User: What makes this patch of the thioesterase from Robbsia andropogonis a hard place for a nanobody to hold? I see a greasy helix lying beside the exposed edge of a β-strand, with only a few polar groups around them.

Expert: That is the problem. The helix offers oily and aromatic side chains that reward close packing, while the strand offers backbone groups that want hydrogen-bonding partners. A binder has to satisfy both without burying unpaired polarity. Everything we discuss, shapes and effects alike, is computed from predicted structures and scored at the interface; nothing here is measured.

User: Here are the starting sequences, each numbered straight along its chain rather than by an antibody scheme.
Target: MDAYGHVNNSMYFVYMDQLRILWLESLGLQRPVGQGPAVVNAFMNYRRQLIYPADIICTLYAKPPGRSSMNTRFDVRRQDQPDVVVSDGGATVVWTDYALGQSVPLPDALRARLPAPLA
Starting nanobody: QVQLQESGGGTVQPGGSLKLSCSAAPEITPRILLLGWFRQAPGQEREFVAGIARIEFPTYYADSVKGRFTISRDNAMNAVYLQMNSVKAEDTAVYYCAAFIASGLTIRVTGLDYWGQGTQVTVSS

The two are predicted to dock like this:
Amino acid sequence: MDAYGHVNNSMYFVYMDQLRILWLESLGLQRPVGQGPAVVNAFMNYRRQLIYPADIICTLYAKPPGRSSMNTRFDVRRQDQPDVVVSDGGATVVWTDYALGQSVPLPDALRARLPAPLA
Amino acid sequence: QVQLQESGGGTVQPGGSLKLSCSAAPEITPRILLLGWFRQAPGQEREFVAGIARIEFPTYYADSVKGRFTISRDNAMNAVYLQMNSVKAEDTAVYYCAAFIASGLTIRVTGLDYWGQGTQVTVSS
């Protein structure tokens, strides 16, 4: 399956998704039952091959939000080559009432943490 | 110092089964996003085998092991297990536990890889 390299390209999406969810959990947001984030799109650009073992740095950051949405960005670098982006990507998240299938405004607590300066 | 500890390696006959275990040190466990297994055969580069992610526990497998190996976890994801069934000579390798760990639990989150020392699996008649 991984005939071209040593890191499955789909693993970068896994890194991105897990970092975003953990980050949201770390904010201590109270999620009303039936409301929460929904990823409406995601993308990844594979720039360089990554061979295991590798010490990597993955950075997730958020751009300024809209009413119901936030755009996140993601990059992967090697620790020993921090100026070289191995892969980059992003995702658009919409706060959603799952029962109604409708967007709702981002929680004020989340909005207050966006946008943050990122290195 | 030792963040991941593998166990369960050994010799197994072709077609047989073996179960590997990996436990994570308590100080890193709360930040583990992905925990799983890689392997390295002599003269080969290290390759992914199987992994499980922290959120909703999706599992991932290399094509070469799908249907034969199963990854599982304890409730807190302090440990993961690799059930190796229907093993083949090609499965002979050192198996490494690896973790992808989050740090910087703010608007900016970074992840770091941790690796165990490895456990040998030998498939021989």
The first round is p.Ile107Val, in CDR3. What does it do?

Expert: Ile107 of the binder packs against the target's Trp23, on the helix. The predicted effect of the mutation is neutral, so the starting design remains the current lead. Val107 only grazes Trp23 and Leu60, and the binder's Leu34 loses its packing on Tyr15. Valine is a slightly smaller version of isoleucine, which probably explains why so little changes.

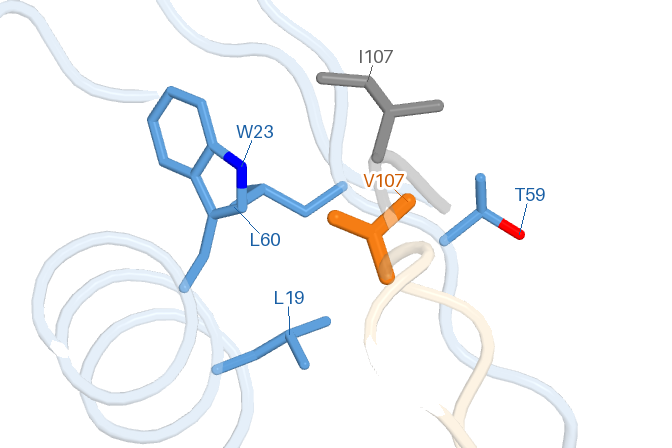
Close-up of p.Ile107Val with the target's Leu19, Trp23, Thr59 and Leu60; the old side chain is gray, the new one orange and the target's residues blue. Throughout, dashed lines are the polar contacts of just the one model drawn; the text counts only contacts that most of the models share.

User: Next is p.Leu112Lys, further along CDR3.

Expert: Leu112 has only light contact with the target's Ile56, on the strand, and Gln79, in a loop. Swapping it for lysine has a positive predicted effect, and the mutant becomes the current lead. Lys112 hydrogen-bonds to Gln79, and the neighboring Asp113 gains a hydrogen bond to Tyr15, though Trp115 gives up its packing on Pro53. A likely reason is that a polar side chain suits Gln79 better than leucine does.

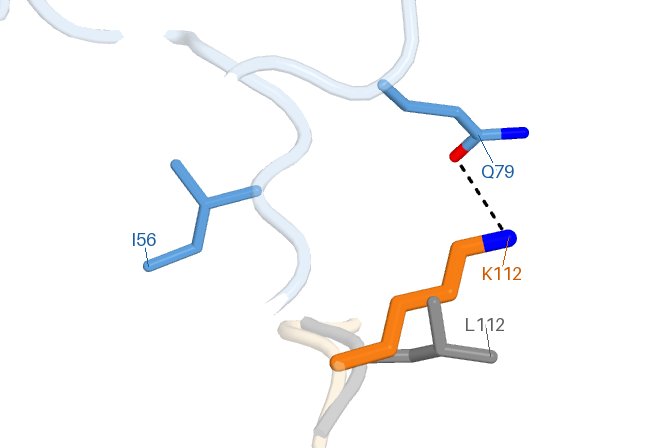
Close-up of p.Leu112Lys with the target's Ile56 and Gln79.

User: And p.Leu33Pro/p.Tyr60Phe, which changes CDR1 and CDR2 together?

Expert: In the current lead, Leu33 packs on the target's Gln18, Leu19 and Leu22 along the helix, and Tyr60 packs on Val14. The predicted effect of the pair is negative, and the lead stands. Pro33 keeps only Leu22, Phe60 has no lasting contact, and Ile55 loses its backbone hydrogen bond to Gln18. Arg54 does form a salt bridge with Glu25, but that evidently doesn't compensate. Lost helix packing is the probable cause, though the pair can't tell us which mutation matters more.

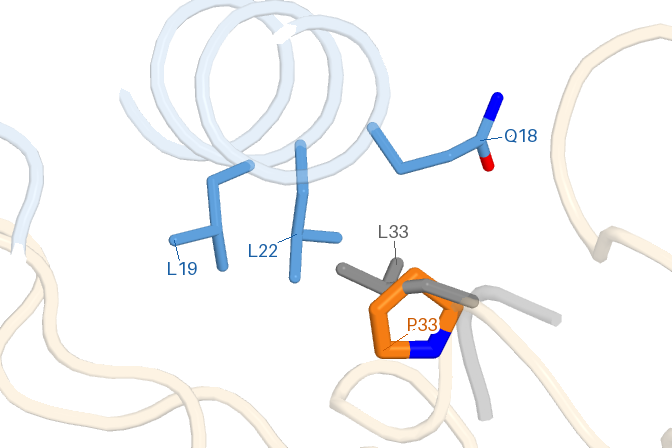
Close-up of p.Leu33Pro with the target's Gln18, Leu19 and Leu22.

User: Back to CDR3, then: p.Thr110Met.

Expert: Thr110 packs on the target's Ile57, in the strand. With methionine there, the predicted effect is negative, and the lead is unchanged. Met110 finds no stable partner on the target, and the binder's Phe48 loses its packing on Val7. The longer side chain may simply not fit where threonine does.

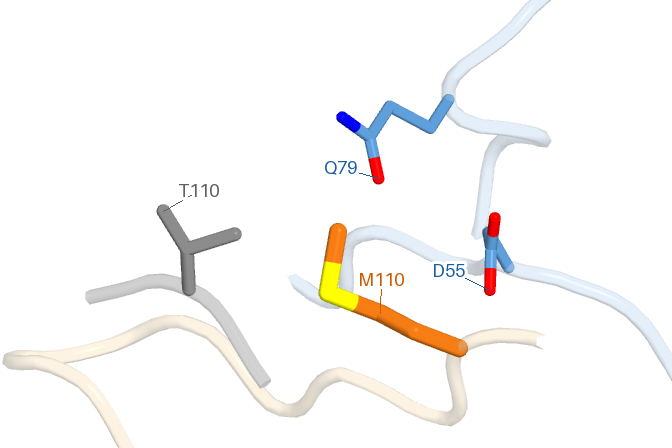
Close-up of p.Thr110Met with the target's Asp55 and Gln79.

User: What about p.Leu33Lys/p.Ala102Ile?

Expert: Leu33 holds the same helix trio, Gln18, Leu19 and Leu22, while Ala102 in CDR3 lightly touches Leu19 and Leu22. This double mutation has a strongly negative predicted effect and is not kept. The model can't place either new side chain reliably, so there are no new contacts to interpret. Putting lysine's charge among leucines is a plausible problem, but the added bulk at 102 could contribute too.

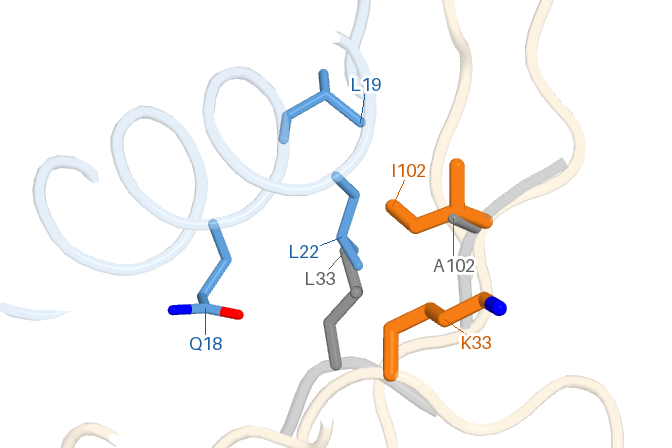
Close-up of p.Leu33Lys/p.Ala102Ile with the target's Gln18, Leu19 and Leu22.

User: Now p.Ile55Thr/p.Thr110Tyr, one change in CDR2 and one in CDR3.

Expert: Ile55 packs on the target's Gln18 and Ile21, and its backbone hydrogen-bonds to Gln18; Thr110 packs on Ile57. Together the mutations have a negative predicted effect, leaving the lead in place. Neither new residue has a dependable position in the model. Threonine offers less oily surface than isoleucine, and tyrosine is much bulkier than threonine, so either could be responsible.

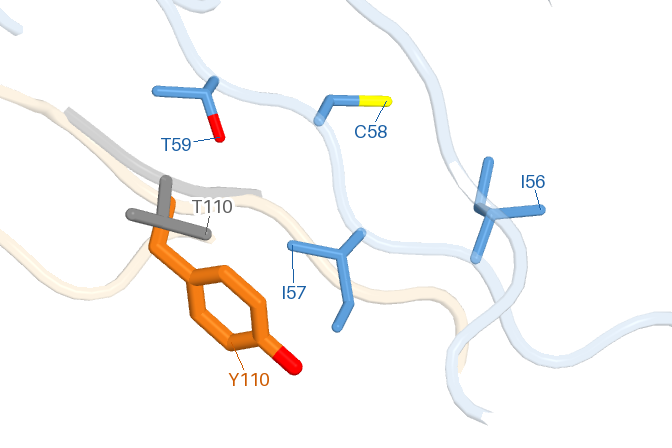
Close-up of p.Thr110Tyr with the target's Ile56, Ile57, Cys58 and Thr59.

User: And p.Leu34Gly in CDR1?

Expert: Leu34 packs on the target's Met11 and Val14, both on the helix. Cutting it back to glycine gives a negative predicted effect, and the lead stays as it was. The model is unsure of the new loop position, but glycine has no side chain with which to replace that packing, which is probably reason enough.

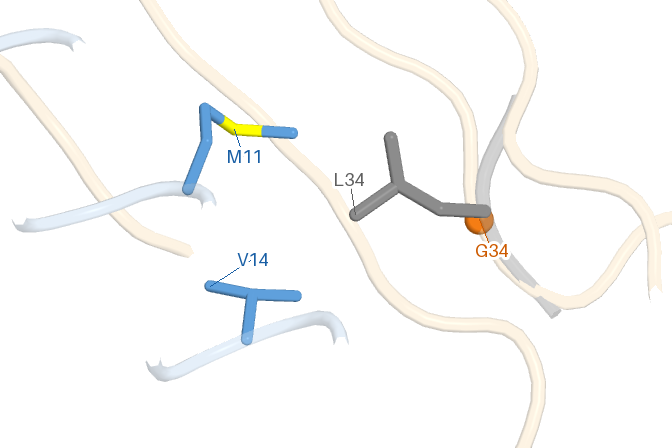
Close-up of p.Leu34Gly with the target's Met11 and Val14.

User: Then the reverse kind of change, p.Gly111Arg, where glycine gains a side chain.

Expert: Gly111, in CDR3, pairs backbone to backbone with the target's Cys58 on the strand. Here the predicted effect is strongly negative, so the mutation is dropped. Arg111 has no trustworthy placement. A large, charged side chain probably has no room where the two backbones run so close.

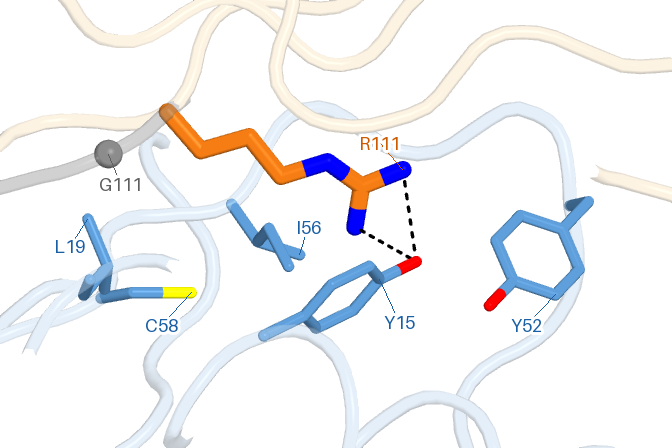
Close-up of p.Gly111Arg with the target's Tyr15, Leu19, Tyr52, Ile56 and Cys58.

User: Could position 110 take p.Thr110Leu?

Expert: Thr110 still packs on Ile57 in the current lead. For leucine the predicted effect is negative, and threonine stays. Leu110 merely brushes Ile57 and Cys58; Trp115 regains Pro53, but Asp113 loses its hydrogen bond to Tyr15. Extra oily surface doesn't become extra packing here, perhaps because the space is shaped for a smaller residue.

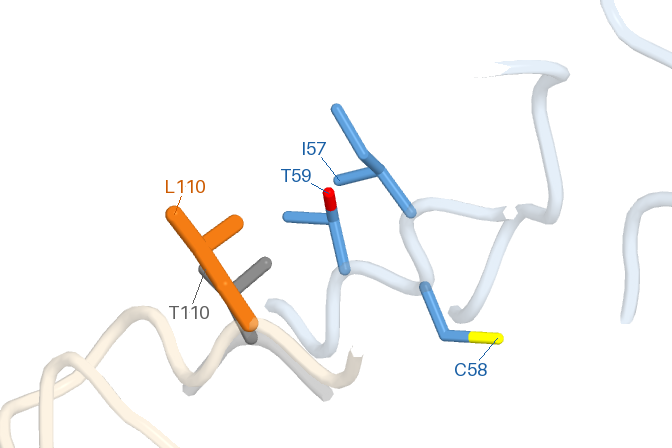
Close-up of p.Thr110Leu with the target's Ile57, Cys58 and Thr59.

User: Try p.Thr110Tyr/p.Lys112Leu, which also returns 112 to its starting residue.

Expert: Thr110 packs on Ile57, and Lys112 hydrogen-bonds to Gln79. The predicted effect of the pair is negative, and the lead holds. Tyr110 packs on both Ile57 and Thr59, Leu112 packs on Ile57, and Trp115 touches Pro53 again. Against that, the hydrogen bonds to Gln79 and Tyr15 are gone. Losing that polar pairing is a reasonable explanation, but the two mutations can't be separated.

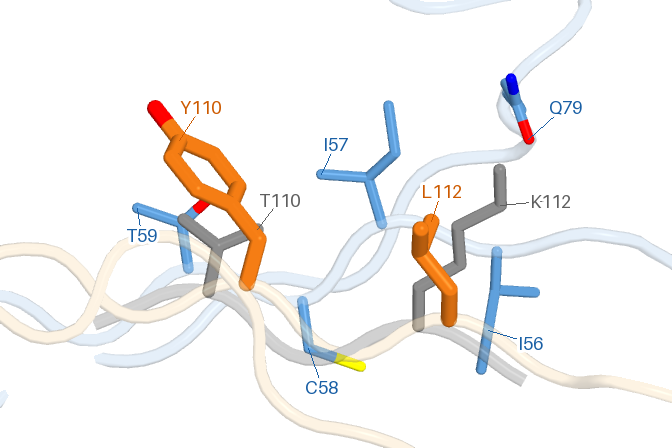
Close-up of p.Thr110Tyr/p.Lys112Leu with the target's Ile56, Ile57, Cys58, Thr59 and Gln79.

User: What if the acidic neighbor changes, with p.Asp113Leu?

Expert: Asp113 sits at the end of CDR3, hydrogen-bonded to the target's Tyr15 and packed on Ile56. Replacing it with leucine has a positive predicted effect, and this becomes the current lead. Leu113 packs on Tyr52 and Ile56 and pairs with Ile56 backbone to backbone. In the framework, Arg46 gains a backbone pairing with Tyr52, and the backbone of Phe48 hydrogen-bonds to Asn8. An oily side chain probably suits these neighbors better than a charged one, even at the cost of the Tyr15 bond.

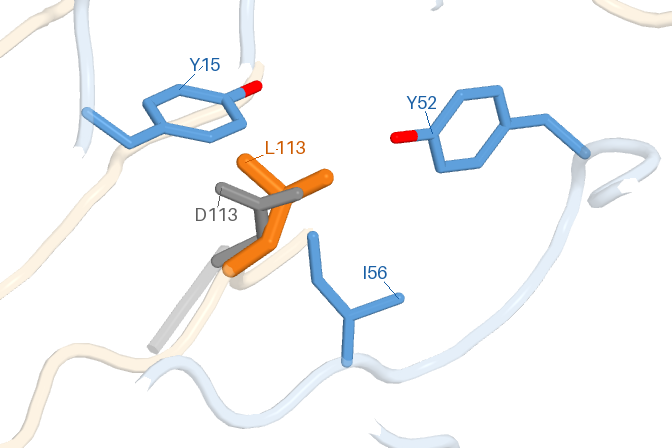
Close-up of p.Asp113Leu with the target's Tyr15, Tyr52 and Ile56.

User: With that lead, consider p.Ile55Gln/p.Phe100Leu.

Expert: Ile55 packs on Gln18, Ile21 and Leu22 and has its backbone bond to Gln18; Phe100, in CDR3, fills the space between Tyr15, Leu19 and Cys58. The predicted effect is strongly negative, so neither mutation is carried forward. Gln55 reaches only Ile21, Leu100 only Tyr15, and the framework hydrogen bonds to Tyr52 and Asn8 vanish. Reduced oily packing fits the result, with the blame shared between two positions.

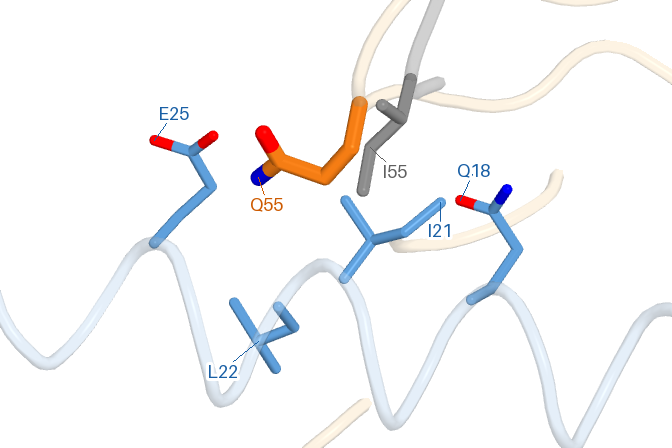
Close-up of p.Ile55Gln with the target's Gln18, Ile21, Leu22 and Glu25.

User: Does p.Phe100His tell us more about position 100?

Expert: It does, because it stands alone. Phe100 has the same three partners, Tyr15, Leu19 and Cys58, and histidine's predicted effect is strongly negative; phenylalanine stays. His100 hydrogen-bonds to Tyr15 and packs on it and Ile56, but contact with Leu19 and Cys58 is lost, as are the framework bonds to Tyr52 and Asn8. A polar ring seems a poor substitute in such an oily spot.

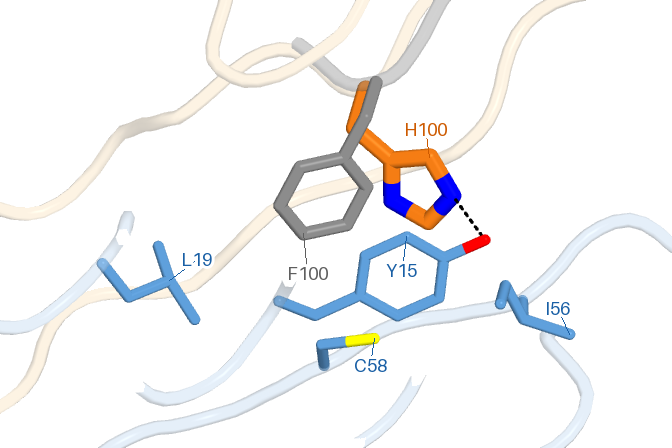
Close-up of p.Phe100His with the target's Tyr15, Leu19, Ile56 and Cys58.

User: Then p.Phe100Tyr, which adds just a hydroxyl?

Expert: Phe100's packing on Tyr15, Leu19 and Cys58 is again what's at stake. Even this small change has a strongly negative predicted effect, and the lead is kept. Tyr100 touches all three of the same residues, and Lys112 hydrogen-bonds to Gln79, while Arg46 loses its backbone pairing with Tyr52. The contacts don't account for so large a drop; an unwelcome polar hydroxyl is only a guess.

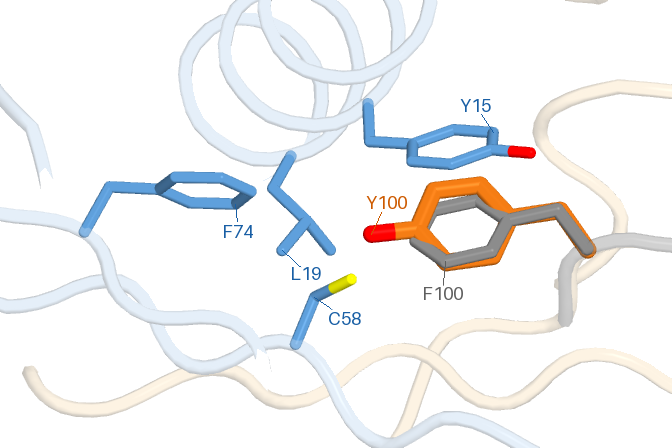
Close-up of p.Phe100Tyr with the target's Tyr15, Leu19, Cys58 and Phe74.

User: Can the helix side take more bulk, as in p.Leu33Phe/p.Ala53Ile?

Expert: Leu33 packs on Gln18, Leu19 and Leu22, and Ala53 in CDR2 packs on Gln18. Enlarging both has a strongly negative predicted effect, and the lead remains. Phe33 misses Leu19, Ile53 still meets Gln18, and the backbone bonds from Arg46, Phe48 and Ile55 disappear, although Ile107 gains one with Ala62. Crowding is the likely reason, without showing which residue causes it.

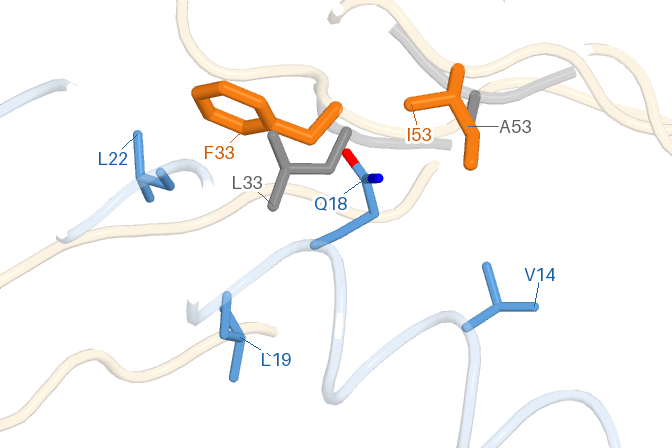
Close-up of p.Leu33Phe/p.Ala53Ile with the target's Val14, Gln18, Leu19 and Leu22.

User: And p.Gly111Phe, an uncharged side chain at the glycine?

Expert: Gly111 is still paired with the backbone of Cys58. The predicted effect of phenylalanine is strongly negative, and glycine is retained. The model gives Phe111 no reliable position. Since arginine fares just as badly here, size looks like a more general obstacle than charge.

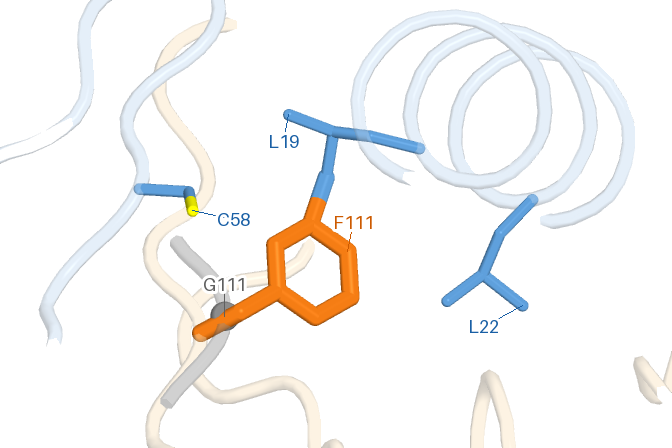
Close-up of p.Gly111Phe with the target's Leu19, Leu22 and Cys58.

User: Now p.Arg108Pro/p.Val109Leu, side by side in CDR3.

Expert: Arg108 only skims Thr59, Leu60 and Tyr61 on the strand; Val109 packs on Trp23 and pairs with Leu60 through its backbone. The double mutation has a positive predicted effect and becomes the current lead. Pro108 skims the same residues, while Leu109 keeps the Leu60 pairing and packs on Leu19 instead of Trp23. Leu105 gains a backbone bond to Ser26, and Thr106 loses its own to Trp23. Leucine's longer reach toward Leu19 may help, but proline's share is unknown.

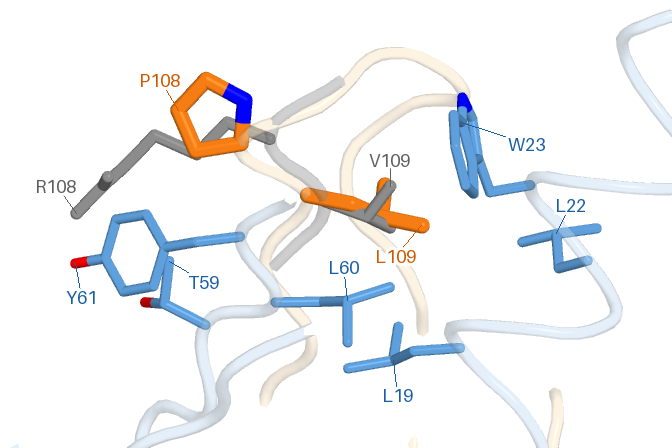
Close-up of p.Arg108Pro/p.Val109Leu with the target's Leu19, Leu22, Trp23, Thr59, Leu60 and Tyr61.

User: What about p.Leu33Val on top of that?

Expert: Leu33 again spans Gln18, Leu19 and Leu22. Trimming it to valine has a negative predicted effect, so the lead doesn't change. Val33 packs only on Gln18, and the binder's Glu56 now lies near the target's Glu25, a pairing of like charges. The shorter side chain probably can't cover both leucines.

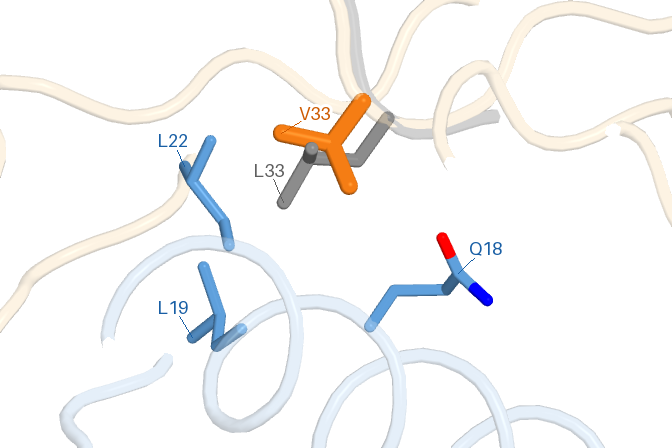
Close-up of p.Leu33Val with the target's Gln18, Leu19 and Leu22.

User: So which design finishes ahead, and how far has it come?

Expert: The lead carrying p.Arg108Pro/p.Val109Leu/p.Leu112Lys/p.Asp113Leu. Its predicted improvement over the start is large, and the model is confident of the interface, but whether it really binds is unknown.
Final nanobody: QVQLQESGGGTVQPGGSLKLSCSAAPEITPRILLLGWFRQAPGQEREFVAGIARIEFPTYYADSVKGRFTISRDNAMNAVYLQMNSVKAEDTAVYYCAAFIASGLTIPLTGKLYWGQGTQVTVSS

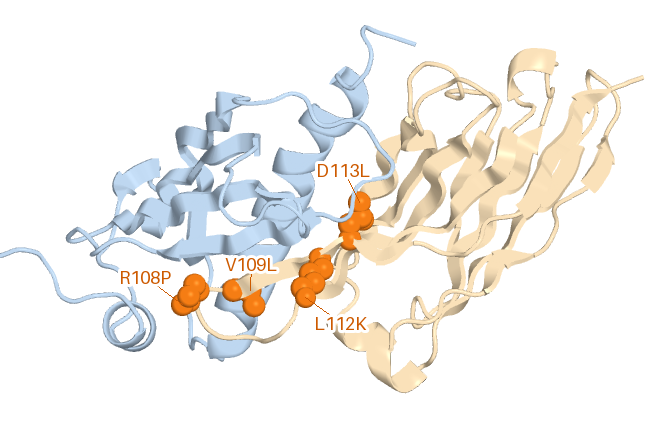
The whole final complex, with the target in pale blue, the binder in pale orange and the side chains that differ from the start as orange spheres.

User: What, then, does this target want from a binder?

Expert: The predictions favor oily side chains of the right size against the helix, and a CDR3 that pairs with the strand. At 33, leucine is preferred: valine alone does worse, and proline, lysine and phenylalanine all fail, though each with a partner mutation. Position 34 needs a real side chain, since glycine loses ground. Position 100 wants phenylalanine; histidine and tyrosine are both strongly disfavored, and leucine fails in a pair. Isoleucine at 55 looks worth keeping, but it has only been tested in pairs.

Along the strand, 111 should stay glycine, and 110 should stay threonine, as methionine and leucine each do worse alone and tyrosine does worse in two pairs. Leucine suits 113, beside Tyr52 and Ile56. Lysine is favored at 112, although in the final model it packs on Ile57 and no longer shows the Gln79 hydrogen bond. Proline at 108 and leucine at 109 are supported only as a pair, while 107 tolerates valine.

What to avoid is polarity at 100, bulk at 111, and the assumption that a larger side chain or one extra contact must help.